Fitting a nanobody to a halobacterial output domain

A lone arginine stood out in an otherwise acidic, polar and greasy patch on the target, a halobacterial output domain-containing protein from Haladaptatus. The binder modelled against that patch was a nanobody of 123 residues. All structures and binding effects here were computed, and only experiments could confirm them.

Target sequence: MSNEDSPNSDDGDPPKGIQLQYDWSSTEPSTAVVETTAQAANCDHRELSPLYDSIDPDAFDAILARTRTNIDTTTSISFTYAGYSVTVHSTGTIHVAPV

Starting nanobody: QWQLVESGGGLVQAGGSLRLSCTASGFDFELSFMGWYRQTAGNEREWVAFIFPNGISIYADSVKGRFTISRDNAKNTVYLQMNSLKPEDTAVYYCAALTKGGRGSPGDFPLYWGQGTPVTVSS

The predicted pose of the binder on its target:
């Protein structure tokens, strides 16, 4: 379960899910989580359970903003949302895969 | 009046384990995000782990799989179980509480800090 960049490996789509790249200076991480998960689920984001049920979006954004001030440290935050495993990296990468 | 009281730090050999505790008092522990930061000499504090009011836990990559954060809302206490400790884990560990302040921007979330508990991991 490494952060290696191999999105098109032979592991296939169903177990791997989706990986997208964001710029945290222009997109809030909480917004990116909902958007990426909606793509993984192939649905409109309004059909997903509220993110608040899994993680407080304002606190999540604040935490990632604080981890961005640790420029020399790569960090990630993982949690379950809407039946998916979500991993958000301080570098801008989001992985979303079925649990 | 906020109060965060840490305990459980000490000296341990590499590969060993420690359990840190932090007891909070003075307000809505059940609604607070609780967490741990650590600080090595000459560096800024770095994030280690947070636990949400509903028990969801998040970890920095450097500790994932080795550290476990948990909370007991009835006792207003957050724990950090540290396993497979490495010399690079040597730091002063600080309990932190992140309160949703409603200030309107991410940078306005106030943090409350404990006094810190030193952990030394010898090789």
């Amino acid at each position: 379960m490494s952060n290696e960049d191999s999105p098109n490996s032979d592991d296939g789509d169903p177990p791997k899910g989706i990986q997208l790249q964001y710029d945290w200076s222009s997109t809030e991480p909480s917004t990116a989580v909902v958007e990426t998960t909606a793509q993984a689920a192939n649905c409109d984001h309004r059909e997903l359970s509220p993110l608040y049920d899994s993680i407080d979006p304002d606190a999540f954004d604040a935490i990632l903003a604080r981890t961005r001030t640790n420029i020399d440290t790569t960090t990630s935050i993982s949690f379950t949302y809407a039946g998916y495993s979500v991993t958000v990296h301080s570098t801008g990468t989001i992985h979303v895969a079925p649990v | 009046q906020w109060q965060l009281v840490e305990s459980g730090g000490g000296l341990v050999q590499a590969g060993g384990s420690l359990r840190l505790s932090c007891t909070a008092s003075g307000f809505d522990f059940e609604l607070s995000f609780m967490g741990w930061y650590r600080q090595t000499a000459g560096n800024e504090r770095e994030w280690v782990a947070f636990i949400f009011p509903n028990g969801i836990s998040i970890y920095a990559d450097s500790v994932k799989g080795r550290f476990t954060i948990s909370r007991d809302n009835a006792k207003n206490t957050v724990y950090l179980q540290m396993n497979s400790l490495k010399p690079e884990d040597t730091a002063v560990y600080y309990c932190a509480a992140l309160t949703k302040g409603g200030r309107g921007s991410p940078g306005d979330f106030p943090l409350y800090w404990g006094q810190g508990t030193p952990v030394t991991v010898s090789s």

Numbering runs sequentially along each chain and follows no antibody scheme. In the starting model, the binder's Phe50, Phe52 and Leu98 gathered around target Ile63, its Ile58 rested on target Ile77, and its Lys100 formed a salt bridge with target Asp56. The target's arginine, Arg66, lay against the CDR3 loop. A script made each candidate by replacing residues in the parent, the best design up to that point.

With Phe109 to Trp in CDR3, the binder was predicted to bind about equally well. The larger ring kept the contacts with target Asp58, Ala59 and Ala62, and the backbone still hydrogen-bonded to target Arg66. Binder Pro106 and Gly107 picked up contacts too, without a clear benefit, so the starting design remained the parent.

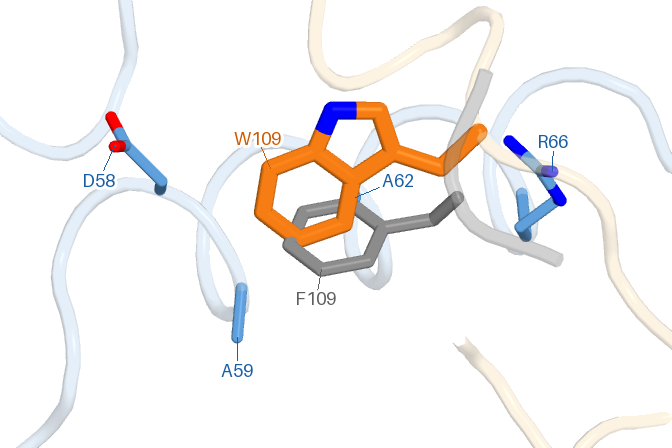
Phe109 to Trp, with the old side chain in gray, the new one in orange, and target Asp58, Ala59, Ala62 and Arg66 in blue. These views use one predicted model apiece and draw its polar contacts as dashes; the text goes by what most predictions agree on, which may be fewer bonds.

Following Ile56 to Gly in CDR2, the complex showed impaired predicted binding. Isoleucine had only grazed target Ser54, Ile55 and Phe79, yet with glycine the binder could not be placed reliably. Removing the side chain may have loosened the loop.

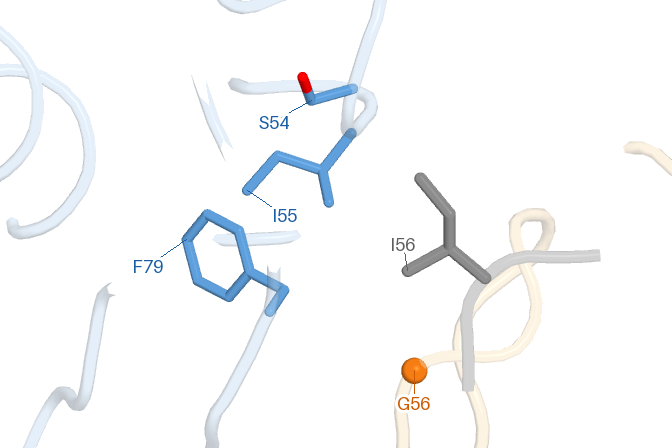
Ile56 to Gly beside target Ser54, Ile55 and Phe79.

The computed outcome of Phe33 to Tyr in CDR1 with Phe52 to Tyr in CDR2 was no real change in binding. With the added hydroxyls, the binder sat differently. Its residue 33 kept target Ala59 but lost Asp56, while its residue 52 left target Ile55 and Ile63 for Asp56. Neither replacement was kept.

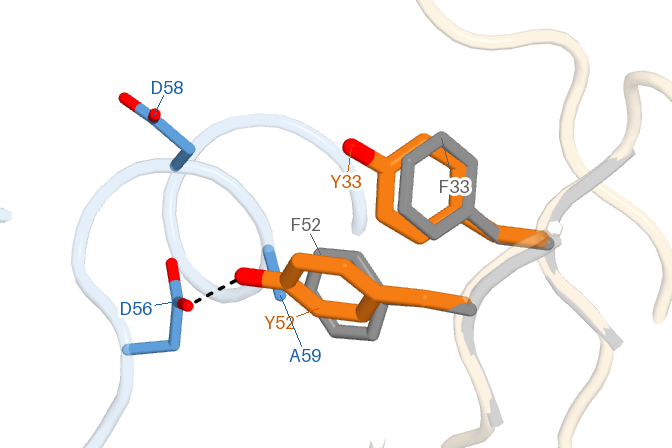
Phe52 to Tyr and Phe33 to Tyr near target Asp56, Asp58 and Ala59, with the old binder laid onto the new pose.

The way I see it, Ser57 to Thr in CDR2 was a non-event for predicted binding. Neither residue made lasting contact with the target, so the extra methyl group apparently had nothing there to engage. The parent stood.

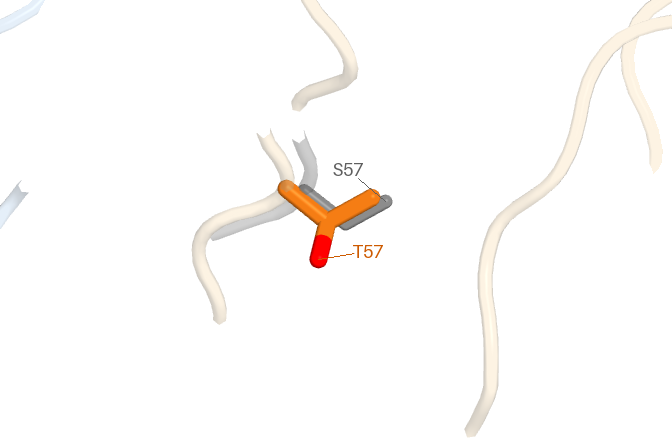
Ser57 to Thr, with the old binder laid onto the new pose and no target residue near enough to draw.

With Ile56 to His, the binder was expected to bind worse. The light contact with target Ser54, Ile55 and Phe79 gave way to an uncertain placement of the whole binder. A rigid imidazole ring may have been an awkward shape for this part of CDR2.

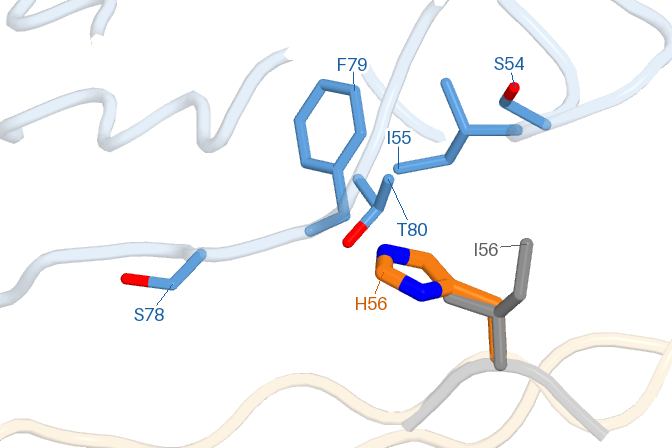
Ile56 to His, laid onto the parent's pose, near target Ser54, Ile55 and Phe79.

Following Ile56 to Leu, modelled binding was essentially unchanged. Leucine settled against target Ile55, which isoleucine had only brushed. Exchanging hydrophobic side chains of equal size seemed tolerable, but it did not displace the parent.

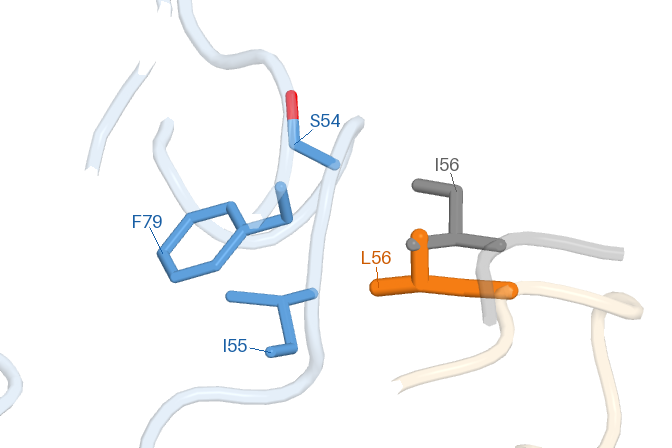
Ile56 to Leu beside target Ser54, Ile55 and Phe79.

The outcome of Phe33 to Asn, Ile56 to Asn, Lys100 to His and Phe109 to Leu, spanning all three CDRs, was a predicted gain in binding. Binder Asn33 stayed against target Asp56 and Ala59 and added a hydrogen bond to that aspartate, while binder Asn56 bonded to the backbone of target Ser54. In CDR3, His100 lay against target Asp58 in place of the old salt bridge, and Leu109 retained only target Ala59.

The pose also shifted, bringing binder Trp47 onto target Ile63, binder Ile58 onto target Phe79, and binder Asn54 into a hydrogen bond with the backbone of target Asp53. Small amides plausibly suited this polar stretch, though no single replacement could take the credit. This candidate became the parent.

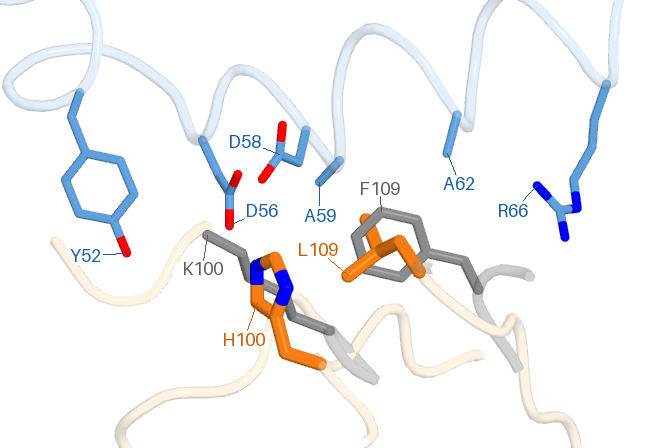
Phe109 to Leu and Lys100 to His near target Asp56, Asp58, Ala59 and Arg66.

As I read it, combining Ile58 to Met and Tyr59 to Leu in CDR2 with Leu98 to Met and Leu109 to Ile in CDR3 made little difference to predicted binding. Binder Met58 added target Ile55 and Phe60 to Ile77 and Phe79, while binder Leu59 skimmed the target strand as tyrosine had. In CDR3, Met98 traded target Ile63 for Ala62, Ile109 made only glancing contact, and His100 lost target Asp58. Gains and losses may have cancelled, and the parent stayed.

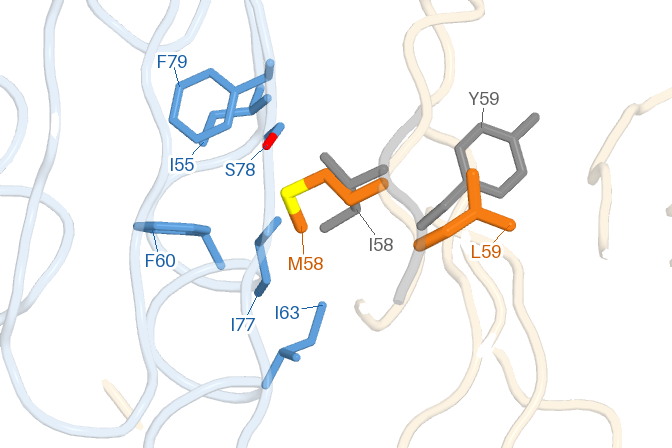
Ile58 to Met and Tyr59 to Leu near target Ile55, Phe60, Ile77 and Phe79.

With Asn33 to Asp, Asn54 to His, Ile58 to Val and Leu109 to Ser, the binder was predicted to bind worse. No dependable pose emerged. Binder Asp33 would have put a negative charge beside target Asp56, and valine would have offered less surface to target Ile77 and Phe79, but these possible costs could not be separated from the other replacements.

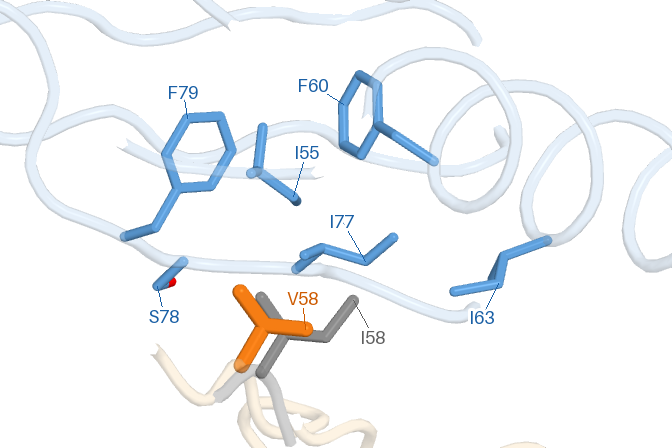
Ile58 to Val near target Ile55, Phe60, Ile77 and Phe79.

Following Phe50 to Met in CDR2, the complex showed improved predicted binding. Both side chains leaned on target Ile63, and binder Leu98 actually lost its contact with that residue, so the contacts alone did not explain the gain. Flexible methionine may have fitted around the branched isoleucine more comfortably than a flat ring. The replacement was carried forward.

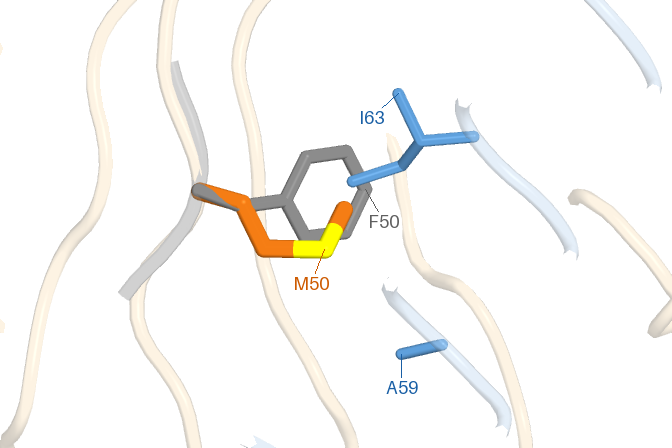
Phe50 to Met beside target Ala59 and Ile63.

The outcome of Phe52 to Tyr with Gly107 to Met in CDR3 was a large predicted loss of binding. Binder Phe52 had covered target Ile55 and Asp56, binder Gly107 had no regular partner, and the candidate could not be positioned with confidence. Tyrosine had been tolerated here in a different setting, so losing glycine's flexibility was one suspect, though an unproven one.

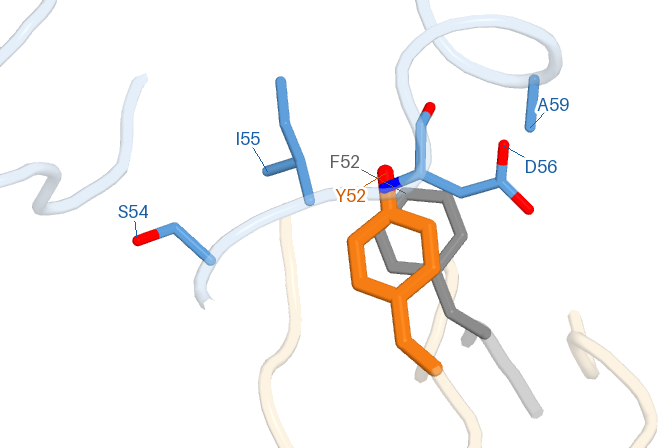
Phe52 to Tyr beside target Ser54, Ile55, Asp56 and Ala59.

To my eye, His100 to Asn in CDR3 was a loss for computed binding. In this parent the histidine lay against target Asp58 and hydrogen-bonded to it, whereas asparagine held no consistent contact. An amide can donate hydrogen bonds too, but this one probably lacked the ring's reach.

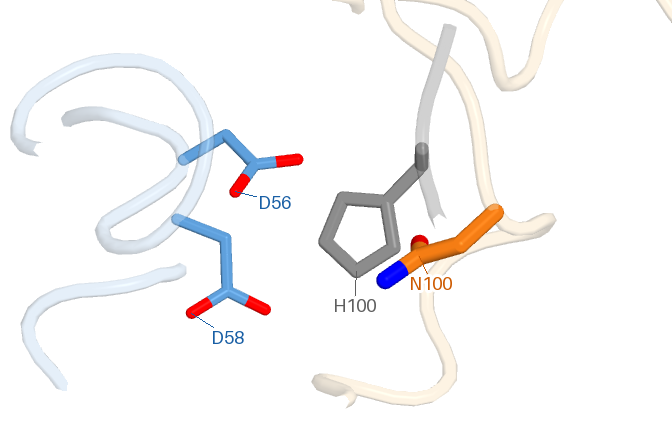
His100 to Asn beside target Asp56 and Asp58.

With Phe52 to Met, Asn54 to Ser and Ile58 to Asp in CDR2, plus Asp108 to Asn in CDR3, the binder was expected to bind far worse. Its placement became unreliable. Binder Asn54 and Asp108 had made little or no contact in this parent, so likelier causes were the ring removed from target Ile55 and the charge set against hydrophobic target Ile77 and Phe79.

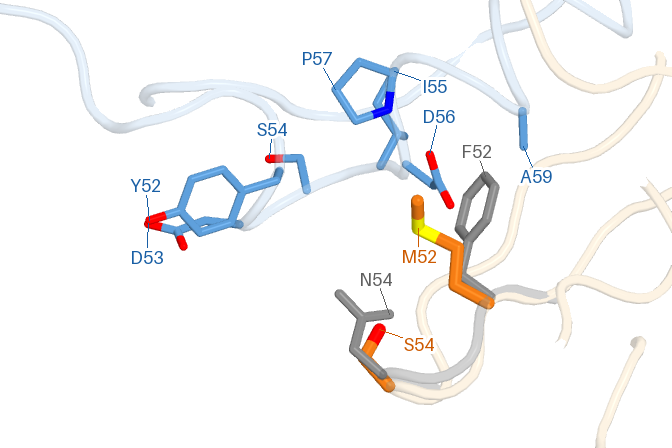
Phe52 to Met and Asn54 to Ser, laid onto the parent's pose, near target Tyr52, Asp53, Ile55 and Asp56.

Following Asn54 to Thr and Ile58 to Leu, modelled binding was impaired. Binder Thr54 hydrogen-bonded to the backbone of target Ser54, where asparagine had only brushed target Tyr52 and Asp53. Binder Leu58 kept target Ile77 and Phe79 and added Phe60. These richer contacts did not account for the loss, and the parent was retained.

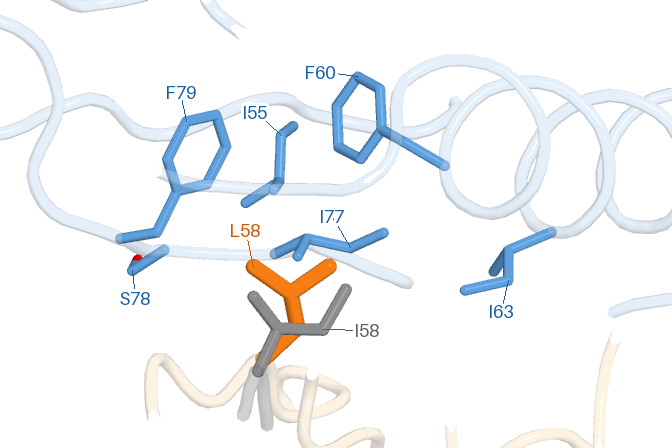
Ile58 to Leu near target Phe60, Ile77 and Phe79.

The outcome of Ser57 to Thr with Pro110 to Asp in CDR3 was a gain in predicted binding. Neither position touched the target consistently, before or after. Threonine alone had been neutral in the starting design, which pointed tentatively to the aspartate, perhaps because removing proline let the loop settle differently. Both replacements entered the parent.

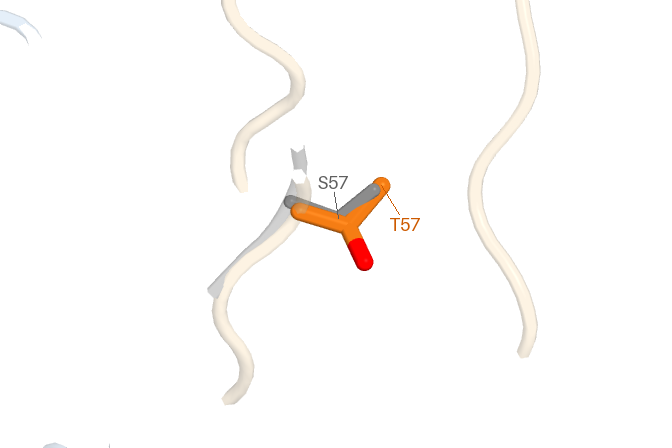
Ser57 to Thr, with no target residue near enough to draw.

The way I see it, Leu111 to Glu in CDR3 was a gain for predicted binding. Leucine had made only passing contact with target Arg66, while glutamate formed a salt bridge with it. As this was the sole replacement, charge pairing was the natural explanation, and the candidate became the parent.

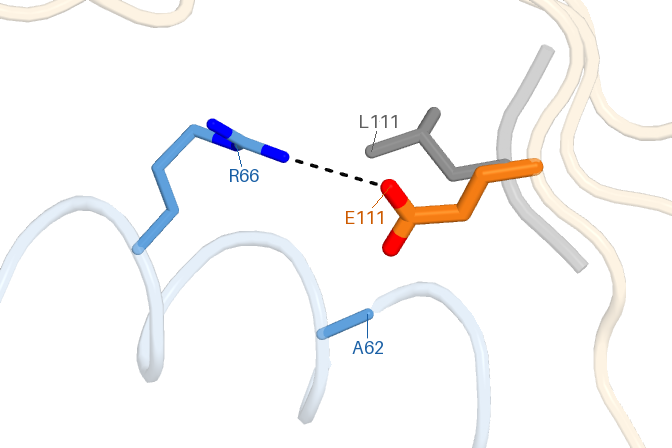
Leu111 to Glu beside target Ala62 and Arg66.

With Asn54 to Thr, Ile58 to Tyr, Gly107 to His and Leu109 to Arg, the binder was predicted to bind far worse. The pose shifted, and binder Tyr58 kept target Ile77 and reached Ile55 and the Ser54 backbone, but left Phe79. Binder residue 54 lost its bond to target Asp53, and both CDR3 positions let go of target Asp58. The binder's Asn33 and Asn56 also lost their hydrogen bonds, which new contacts from its Trp47 and Phe52 apparently could not offset.

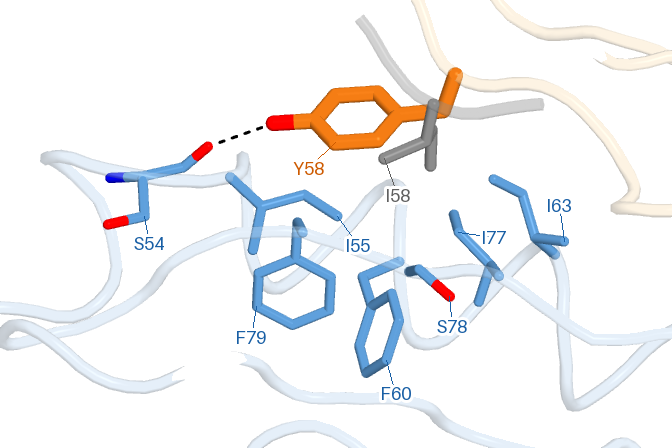
Ile58 to Tyr near target Ser54, Ile55, Ile77 and Phe79.

The best design overall was the candidate that introduced Leu111 to Glu. It also carried Phe33 to Asn, Phe50 to Met, Ile56 to Asn, Ser57 to Thr, Lys100 to His, Phe109 to Leu and Pro110 to Asp. It was predicted to bind far better than the start, with a confidently modelled interface.

Final nanobody: QWQLVESGGGLVQAGGSLRLSCTASGFDFELSNMGWYRQTAGNEREWVAMIFPNGNTIYADSVKGRFTISRDNAKNTVYLQMNSLKPEDTAVYYCAALTHGGRGSPGDLDEYWGQGTPVTVSS

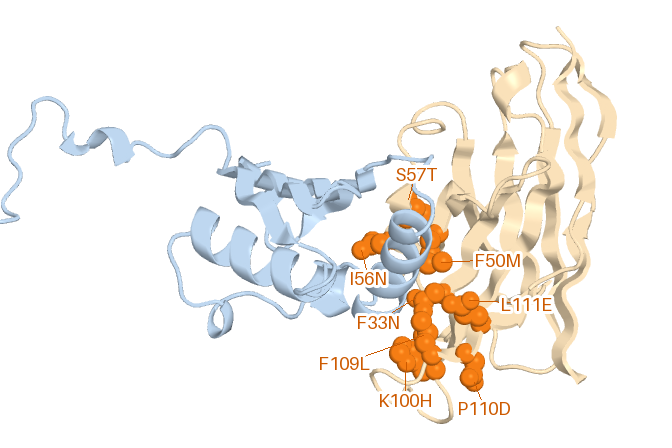
The whole final complex, with the target in pale blue, the binder in pale orange, and side chains that differ from the start as orange spheres.

For this target, the predictions favored a hydrophobic center with polar partners around it. In the center, binder Trp47 and Met50 covered target Ile63, binder Phe52 covered target Ile55, and binder Ile58 lay on target Ile77 and Phe79. Methionine outdid phenylalanine at binder position 50. No candidate replacing binder Ile58 improved on its parent, and only the one with methionine held level, although all carried other replacements.

Along the target's acidic stretch from Asp53 to Asp58, the favored design offered hydrogen bonds from asparagines at binder positions 33, 54 and 56, from His100 and from the backbone of Gly107, with Leu109 resting alongside. Target Arg66 was best served by glutamate at binder position 111, flanked by the framework's Tyr37 and Trp113.

The predictions argued against glycine or histidine at binder position 56 and asparagine at 100. Less directly, they discouraged putting a charge in the hydrophobic center, setting an acid beside target Asp56, or replacing binder Asn54 or Gly107. Extra bulk and extra contacts did not by themselves improve predicted binding.